Target, Mini-ribonuclease 3 from a Clostridiales bacterium: MEGEKAQALHPLKLAYIGDAVYTLYCRNKVVGSGHKPKQLHRMVTQKVRAGAQAEAMQSLWRHLTNREEEIAKRGRNTHAGHSCPKGATTEEYALSTAFEALVGYLYLTKQHERLQTLLTIIEVENAKDSFAY

Starting binder, a nanobody numbered sequentially along its chain: QVQLVESGGGLVQAGGSLRLSCAASGRTSSILSMGWFRQAPGKERDIVAAIIFEIDEPYYADSVKGRFTISRDNAKNTVYLQMNSLKPEDTAVYYCNARRATPNIFGFSESWGQGTQVTVSS

A model of the two together, with the target as the first chain:
Amino acid sequence: MEGEKAQALHPLKLAYIGDAVYTLYCRNKVVGSGHKPKQLHRMVTQKVRAGAQAEAMQSLWRHLTNREEEIAKRGRNTHAGHSCPKGATTEEYALSTAFEALVGYLYLTKQHERLQTLLTIIEVENAKDSFAY
Amino acid sequence: QVQLVESGGGLVQAGGSLRLSCAASGRTSSILSMGWFRQAPGKERDIVAAIIFEIDEPYYADSVKGRFTISRDNAKNTVYLQMNSLKPEDTAVYYCNARRATPNIFGFSESWGQGTQVTVSS
């Protein structure tokens, strides 16, 4: 998808794609482990929940280009006046939408190496536990 | 395919210094990051320091900040870990890691060195 076309998409449509992309990324990381399917589900859920995505978004802000920052801010601003999911603050939900909109934008515009760089930043800055390989 | 050759490990007294090297060869143009991890007996492998090539600022684990410095020689595709003020707690096998971008955006190609032993005696 062309960059101007993707940038014109509603932030929730970008987040719609980004949710699937990030979930697939998280599943790919754990599928090769020795853990059983129910344990894999719990591991992925801990990474894709709004709070975890909000933390991921916070580690990315200072590394964003102007265009990426604009996309993320539009996503962050989408939920004014709406109720948030159980177990997440309004700020966490807004930040999780910013994160998913950013991921969706990079995926749709085929900026694969850039997306992989941002995912690597998240792993490095949030690696309070060892990398699982 | 990237091959990693580590060097510089050894036995050193507490308070001493060591410099680790990791030279990358092969398909190095797609490397996104290089870093050092360590594993002590009975523990999981933990990140020590990393350079993400698109970013100017290296990452350090809290336990090594101010004591360790990671650096990169772009001309040689080599990263170094300068380890100062070493403590017995730093005793571990140190592994070099390189992460490559791949056409499958959901997977990375990870390469690991064989590891180099660092032993810090009190």
């Amino acid at each position: 998808m062309e960059g101007e076309k993707a940038q014109a998409l509603h932030p929730l449509k970008l987040a719609y794609i980004g949710d699937a992309v990030y979930t697939l990324y998280c599943r790919n990381k754990v599928v090769g482990s020795g853990h059983k399917p129910k344990q894999l589900h719990r591991m992925v859920t801990q990474k894709v929940r709004a709070g975890a995505q909000a933390e991921a978004m916070q580690s990315l802000w200072r590394h964003l280009t102007n265009r990426e920052e604009e996309i993320a801010k539009r996503g962050r601003n989408t939920h004014a006046g709406h109720s948030c999911p159980k177990g997440a603050t309004t700020e966490e939900y807004a930040l999780s939408t910013a994160f998913e909109a950013l991921v969706g934008y990079l995926y749709l515009t085929k900026q694969h190496e850039r997306l992989q760089t941002l995912l690597t930043i998240i792993e490095v800055e949030n690696a309070k536990d060892s990398f699982a390989y | 395919q990237v091959q990693l050759v580590e060097s510089g490990g050894g036995l050193v007294q507490a308070g001493g210094s060591l410099r680790l090297s990791c030279a990358a060869s092969g398909r190095t143009s797609s490397i996104l990051s290089m870093g050092w991890f360590r594993q002590a007996p009975g523990k999981e492998r933990d990140i020590v320091a990393a350079i993400i090539f698109e970013i100017d600022e290296p990452y350090y684990a809290d336990s090594v900040k101010g004591r360790f410095t990671i650096s990169r020689d772009n001309a040689k595709n080599t990263v170094y870990l300068q380890m100062n003020s070493l403590k017995p707690e730093d005793t571990a096998v140190y592994y070099c890691n390189a992460r490559r971008a791949t056409p499958n955006i959901f997977g990375f190609s990870e390469s690991w060195g064989q590891g180099t032993q660092v032993t810090v005696s009190s």

The site was helical. In the starting design, CDR3 residues I105, F106 and F108 covered a largely hydrophobic patch around target V21, L24, Y25 and Y107. CDR1, CDR2 and the framework lay along the target helix running from E113 to F131, and binder E54, E57 and R99 formed salt bridges with target R114, R62 and E123, respectively. Every structure here was modelled, and every binding outcome was predicted from those models rather than measured.

In round 1, with N104S+G107A made, the binder was predicted to grip about as tightly as the starting design. S104 gained a backbone hydrogen bond to target Q116, and A107 kept the one glycine had made. Neither small side chain added packing, and the edits were dropped.

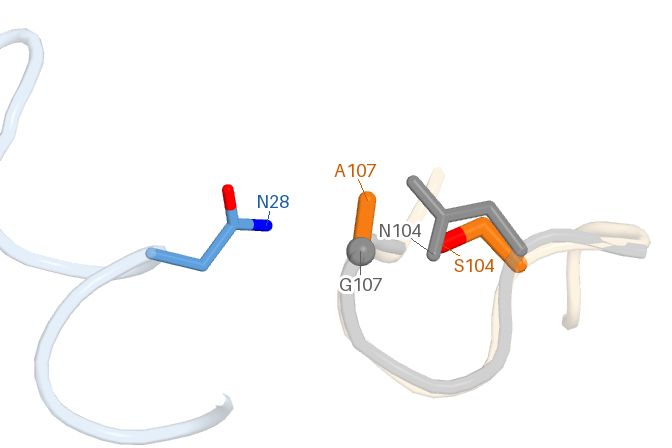
G107A and N104S near target N28, with old side chains gray, new ones orange and target residues blue. The close-ups each come from a single predicted structure, whose polar contacts are dashed; the description keeps to bonds found in a majority of the models.

In round 2, S33G+R99Y+G107F+F108I was expected to raise affinity, and all four edits were carried forward. Y99 gave up arginine's salt bridge and hydrogen bond but lay against target T120, E123 and V124. F107 reached target N28, while I108 added target L119 and T120 to the contacts with Y25 and Q116. G33 made no lasting contact. Broader nonpolar packing probably outweighed the lost polar bonds, though no single edit could be credited.

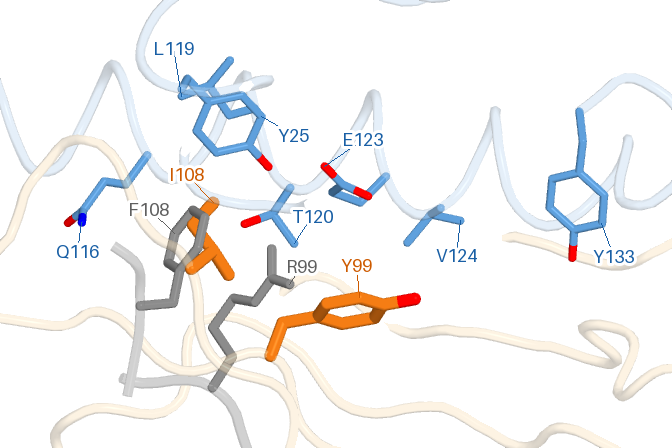
F108I and R99Y with target Y25, L119, T120, E123 and V124.

Checked in silico, round 3's I55T+Y59W+Y99D+I108Y looked like a large downgrade. No reliable pose emerged, so the new contacts were unknown. Plausibly, D99 put negative charge beside target E123, while T55 offered less hydrophobic surface to target H63 and I121.

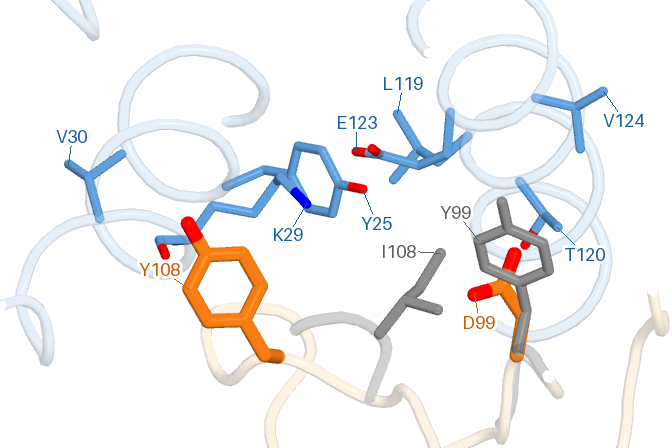
I108Y and Y99D laid onto the earlier design's pose, near target Y25, L119, T120 and E123.

With Y59L+I105N+F107V+I108V in round 4, the modelled grip was far looser than that of the best design so far. Binder L59 lost target E125, N105 lost target Y107, and V108 lost target Y25, L119 and T120. New backbone hydrogen bonds to target Q116 and K29 apparently could not compensate for thinning the packing in several places at once.

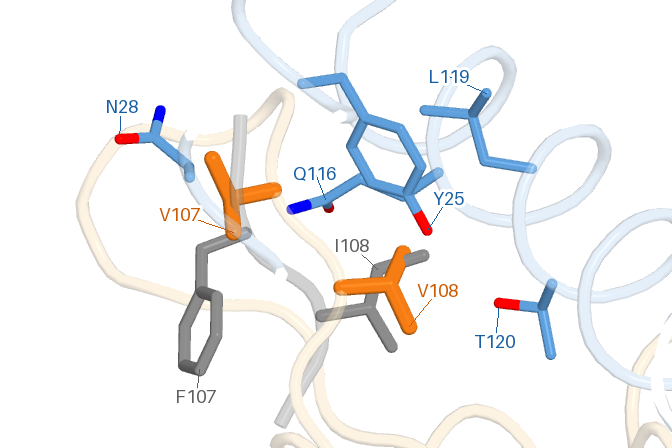
I108V and F107V with target Y25, N28, Q116, L119 and T120.

E57D+F106P, in round 5, was predicted to strengthen binding and was kept. D57 preserved the salt bridge to target R62. Where F106 had touched target V21, L24 and Y107, proline met Y107, H112 and L115, and binder F107 now rested on target L24 and Y25. The compact, rigid proline may have made room for its aromatic neighbour, although the two edits were not separated.

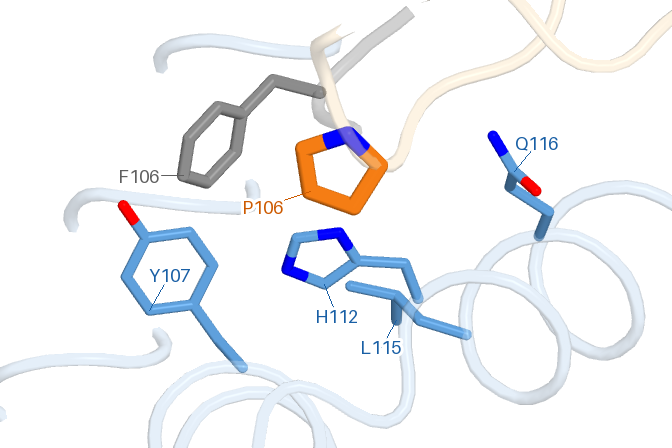
F106P with target Y107, H112, L115 and Q116, the old binder laid onto the new pose.

Round 6 modelled I55H+I105H+P106M+F107Y, which looked much worse. The variant could not be placed confidently on the target. It had made three hydrophobic side chains more polar, including those facing target I121 and L24, and removed the proline's constraint on the loop. Any of these could have contributed.

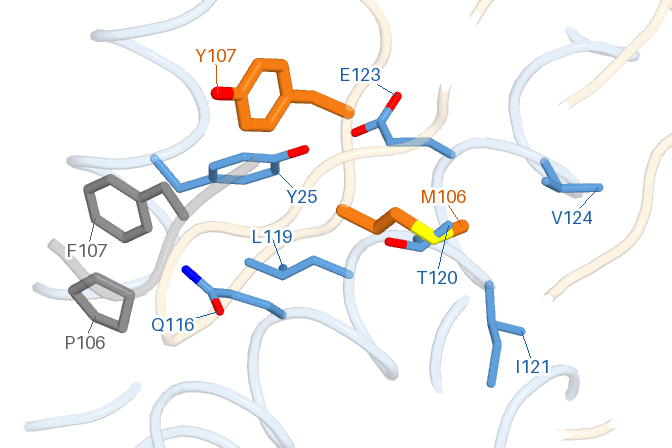
P106M and F107Y laid onto the earlier design's pose, with target Y25, Q116, L119 and T120.

Once Y59I+R100L was made in round 7, the binder was predicted to hold the target more tightly, and it became the best design so far. I59 touched target V124 and K128, just as tyrosine had, and binder position 100 had no stable contact before or after. Binder K65 also came near the like-charged target K128. The contacts did not explain the gain.

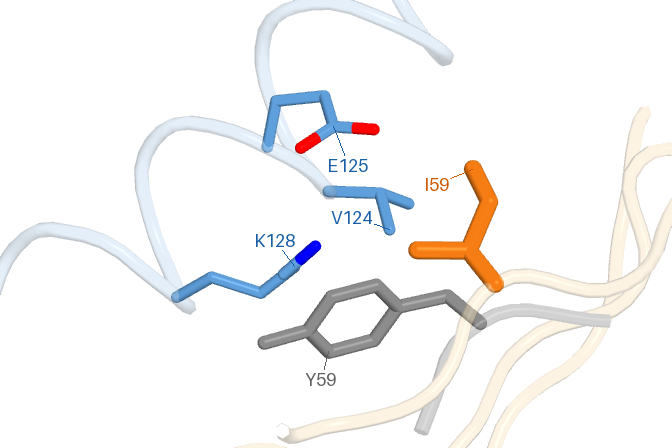
Y59I beside target V124, E125 and K128.

In round 8, L32H+E54Y was expected to lower affinity. Binder E54 had made a salt bridge to target R114 and a hydrogen bond to target T117, whereas tyrosine only grazed T117. H32 exchanged target E113 for T117 while keeping Q116. Losing the carboxylate's two polar bonds was a likely cost.

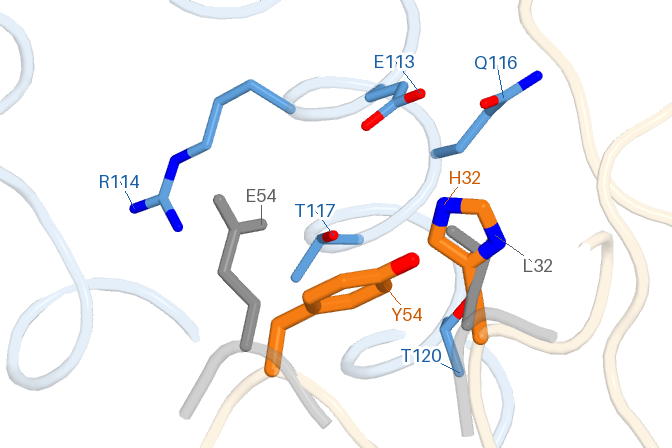
L32H and E54Y with target E113, R114, Q116 and T117.

Round 9's I55L+A101H came out of the computation as a downgrade. L55 retained target H63 and I121. H101 gained packing and a hydrogen bond at target E113, while binder L32 lost its contact there. Histidine may have displaced a useful interaction, or leucine fitted less snugly, but the contacts left the cause open.

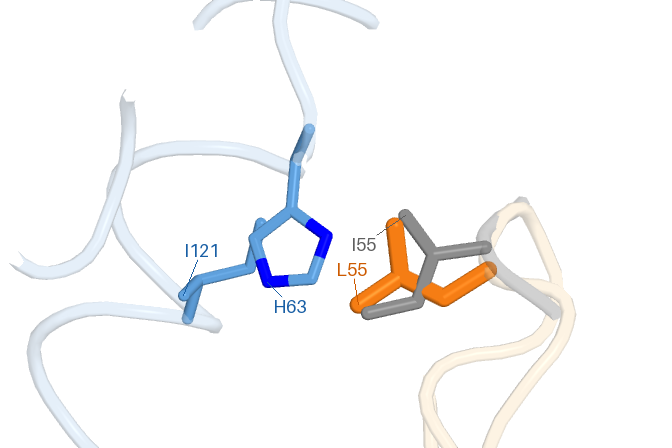
I55L against target H63 and I121.

After L32E+I105L+P106A+F107H in round 10, the predicted hold was much weaker. L105 kept target Y107 and H112, but A106 and H107 only brushed the patch where proline and phenylalanine had covered target V21, L24, Y25 and L115. E32 lost leucine's packing and introduced an acid at a position that had faced target E113. Uncovering hydrophobic surface probably contributed to the decline.

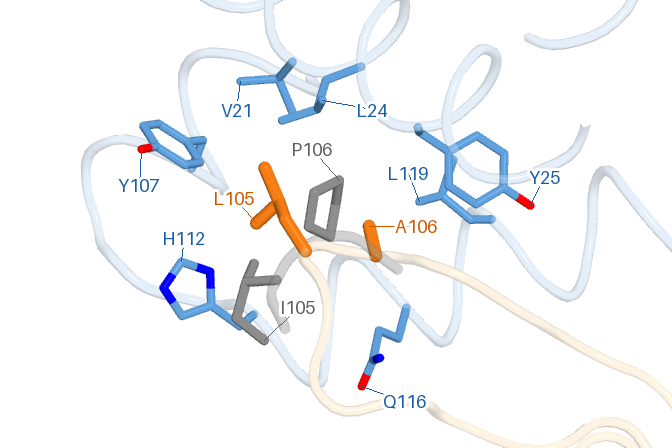
I105L and P106A with target V21, L24, Y25, Y107 and H112.

A101P+P106Y, in round 11, was expected to cut affinity sharply. Y106 contacted target V21, L24 and Y25 and made a backbone hydrogen bond to N28, but it left target L115, and binder F107 lost target L24. As in round 5, a large ring at 106 seemed to compete with its neighbour. P101 hardly met the target, though it could have altered the loop's shape.

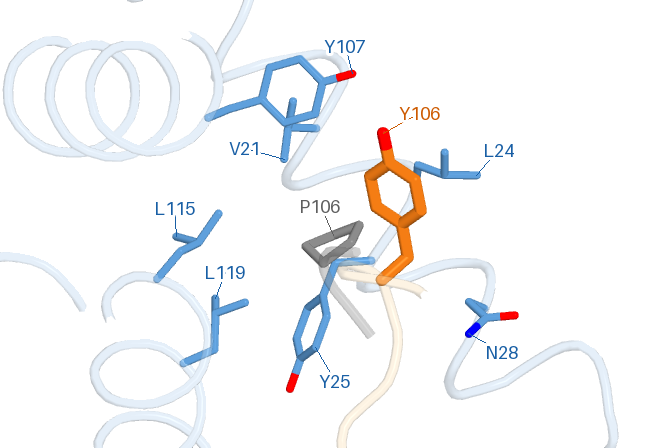
P106Y among target V21, L24, Y25, N28 and L115.

In silico, round 12's L32N+T102N+P106I+I108N looked like a major step down. N32 and N108 formed hydrogen bonds to target T117 and T120, respectively, but gave up packing, including that on target E113 and Y25. I106 moved to target Y107 and H112, which binder I105 vacated, and N102 kept the backbone bond to target Q116. The added polar bonds appeared a poor trade for nonpolar contact.

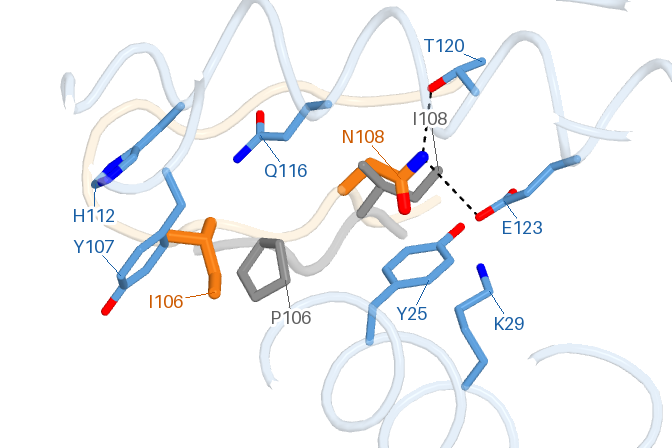
P106I and I108N with target Y25, Y107, H112, Q116 and T120.

With L32S+F107L in round 13, the binder was predicted to grip far more loosely. S32 shifted from target E113 and Q116 to a hydrogen bond with T120. L107 lost target L24 and the backbone bond to Q116, and merely skimmed Y25 and N28. Binder I105 and P106 lost contacts too, suggesting that the loop as a whole sat less well.

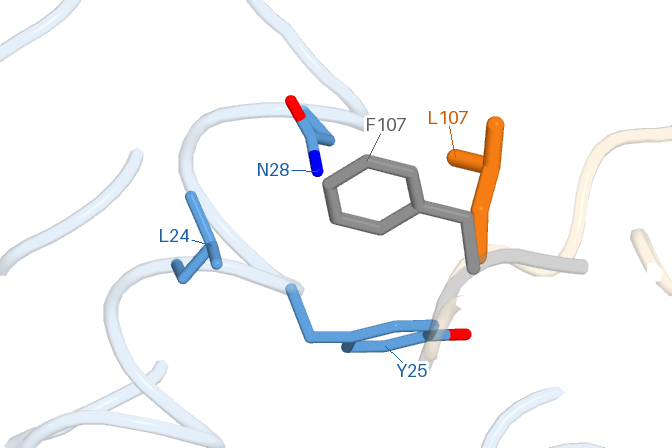
F107L near target L24, Y25 and N28.

In round 14, I59Y+I105G was expected to leave affinity essentially intact, and it was not adopted. Y59 kept target V124 and K128. G105 gave up packing on target Y107 and H112 but made a backbone hydrogen bond to Q116, while binder P106 picked up target Y107. The side chain at 105 seemed dispensable in this setting.

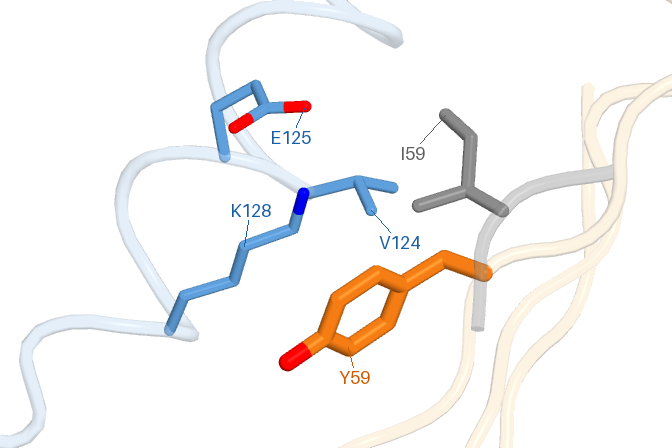
I59Y beside target V124, E125 and K128.

When round 15's Y99F+F107S+I108D+E110A was modelled, it looked like a severe downgrade. F99 kept target T120 and V124, and A110 removed an acid from beside target E123. However, S107 and D108 lost all stable contact, probably because small polar or charged side chains were ill suited to the surface around target L24 and Y25.

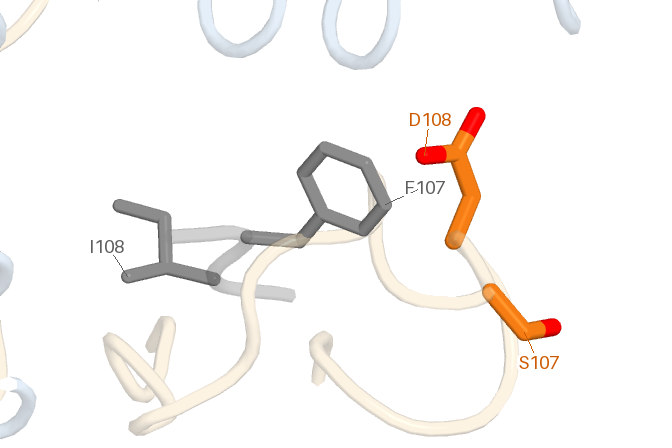
I108D and F107S, the old binder laid onto the new pose, with no target residue close enough to draw.

Once I55N+Y99L was made in round 16, the computed grip loosened greatly. N55 no longer engaged target H63 and I121, and L99 kept target T120 but lost V124. Binder I52 also slipped off target T120. Both edits reduced cover on the same helix, which likely explained the loss.

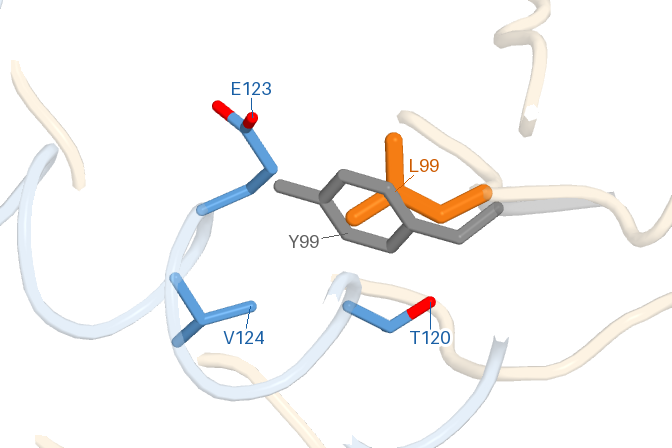
Y99L with target T120, E123 and V124.

Round 17's I105V+I108V was predicted to leave affinity about the same, so the best design so far stood. V105 retained target Y107 and H112, while V108 kept target Y25 and Q116 but lost T120. Binder E110 gained a salt bridge to target K29. Smaller branched side chains seemed adequate here, suggesting that I108V alone did not account for round 4.

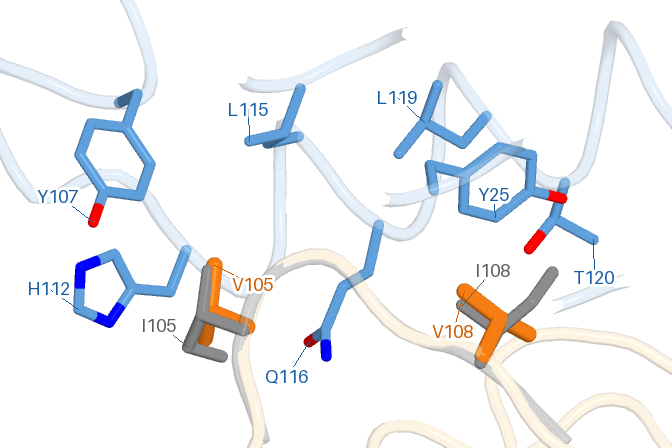
I108V and I105V with target Y25, Y107, H112, Q116 and T120.

Checked by computation in round 18, Y99M+F107L looked like a downgrade. M99 touched target T120, E123 and V124. L107 kept target Y25, N28 and the backbone bond to Q116 but, as in round 13, missed L24. The flat aromatic rings may have packed better than their aliphatic replacements.

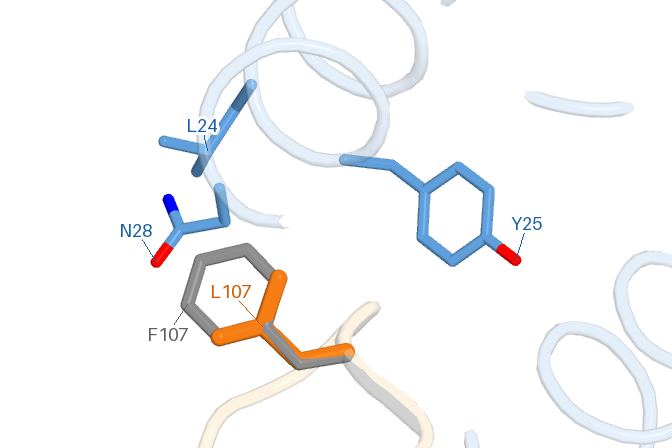
F107L with target L24, Y25 and N28.

The best design overall came from round 7: QVQLVESGGGLVQAGGSLRLSCAASGRTSSILGMGWFRQAPGKERDIVAAIIFEIDDPIYADSVKGRFTISRDNAKNTVYLQMNSLKPEDTAVYYCNAYLATPNIPFISESWGQGTQVTVSS

It carried S33G+E57D+Y59I+R99Y+R100L+F106P+G107F+F108I, had a confidently modelled interface and was predicted to bind far better than the start.

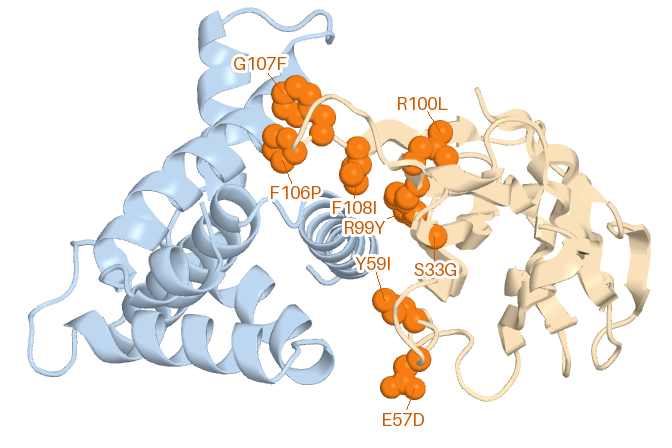
The final complex, target pale blue and binder pale orange, with side chains changed from the start as orange spheres.

Taken together, the predictions favored hydrophobic cover on two neighbouring target surfaces. On the patch around target V21, L24, Y25 and L115, they preferred a compact proline at binder 106, phenylalanine at 107 and isoleucine or valine at 108, with backbone hydrogen bonds to target Q116. Along the long helix, they favored binder L32 against target E113 and Q116, binder I55 against target H63 and I121, and binder Y99 over target T120 and V124. The unedited binder I47 and I52 supported this surface, and the acidic binder E54 paired with target R114. Binder positions 59 and 105 allowed more latitude.

The predictions disfavored polar replacements at binder 32, 55, 107 and 108, a bulky ring at 106, and removal of the acid at 54 or the rings at 99 and 107. Because edits always came in groups, these preferences remained inferences, but extra hydrogen bonds repeatedly failed to rescue predicted binding when nonpolar packing was lost at several positions.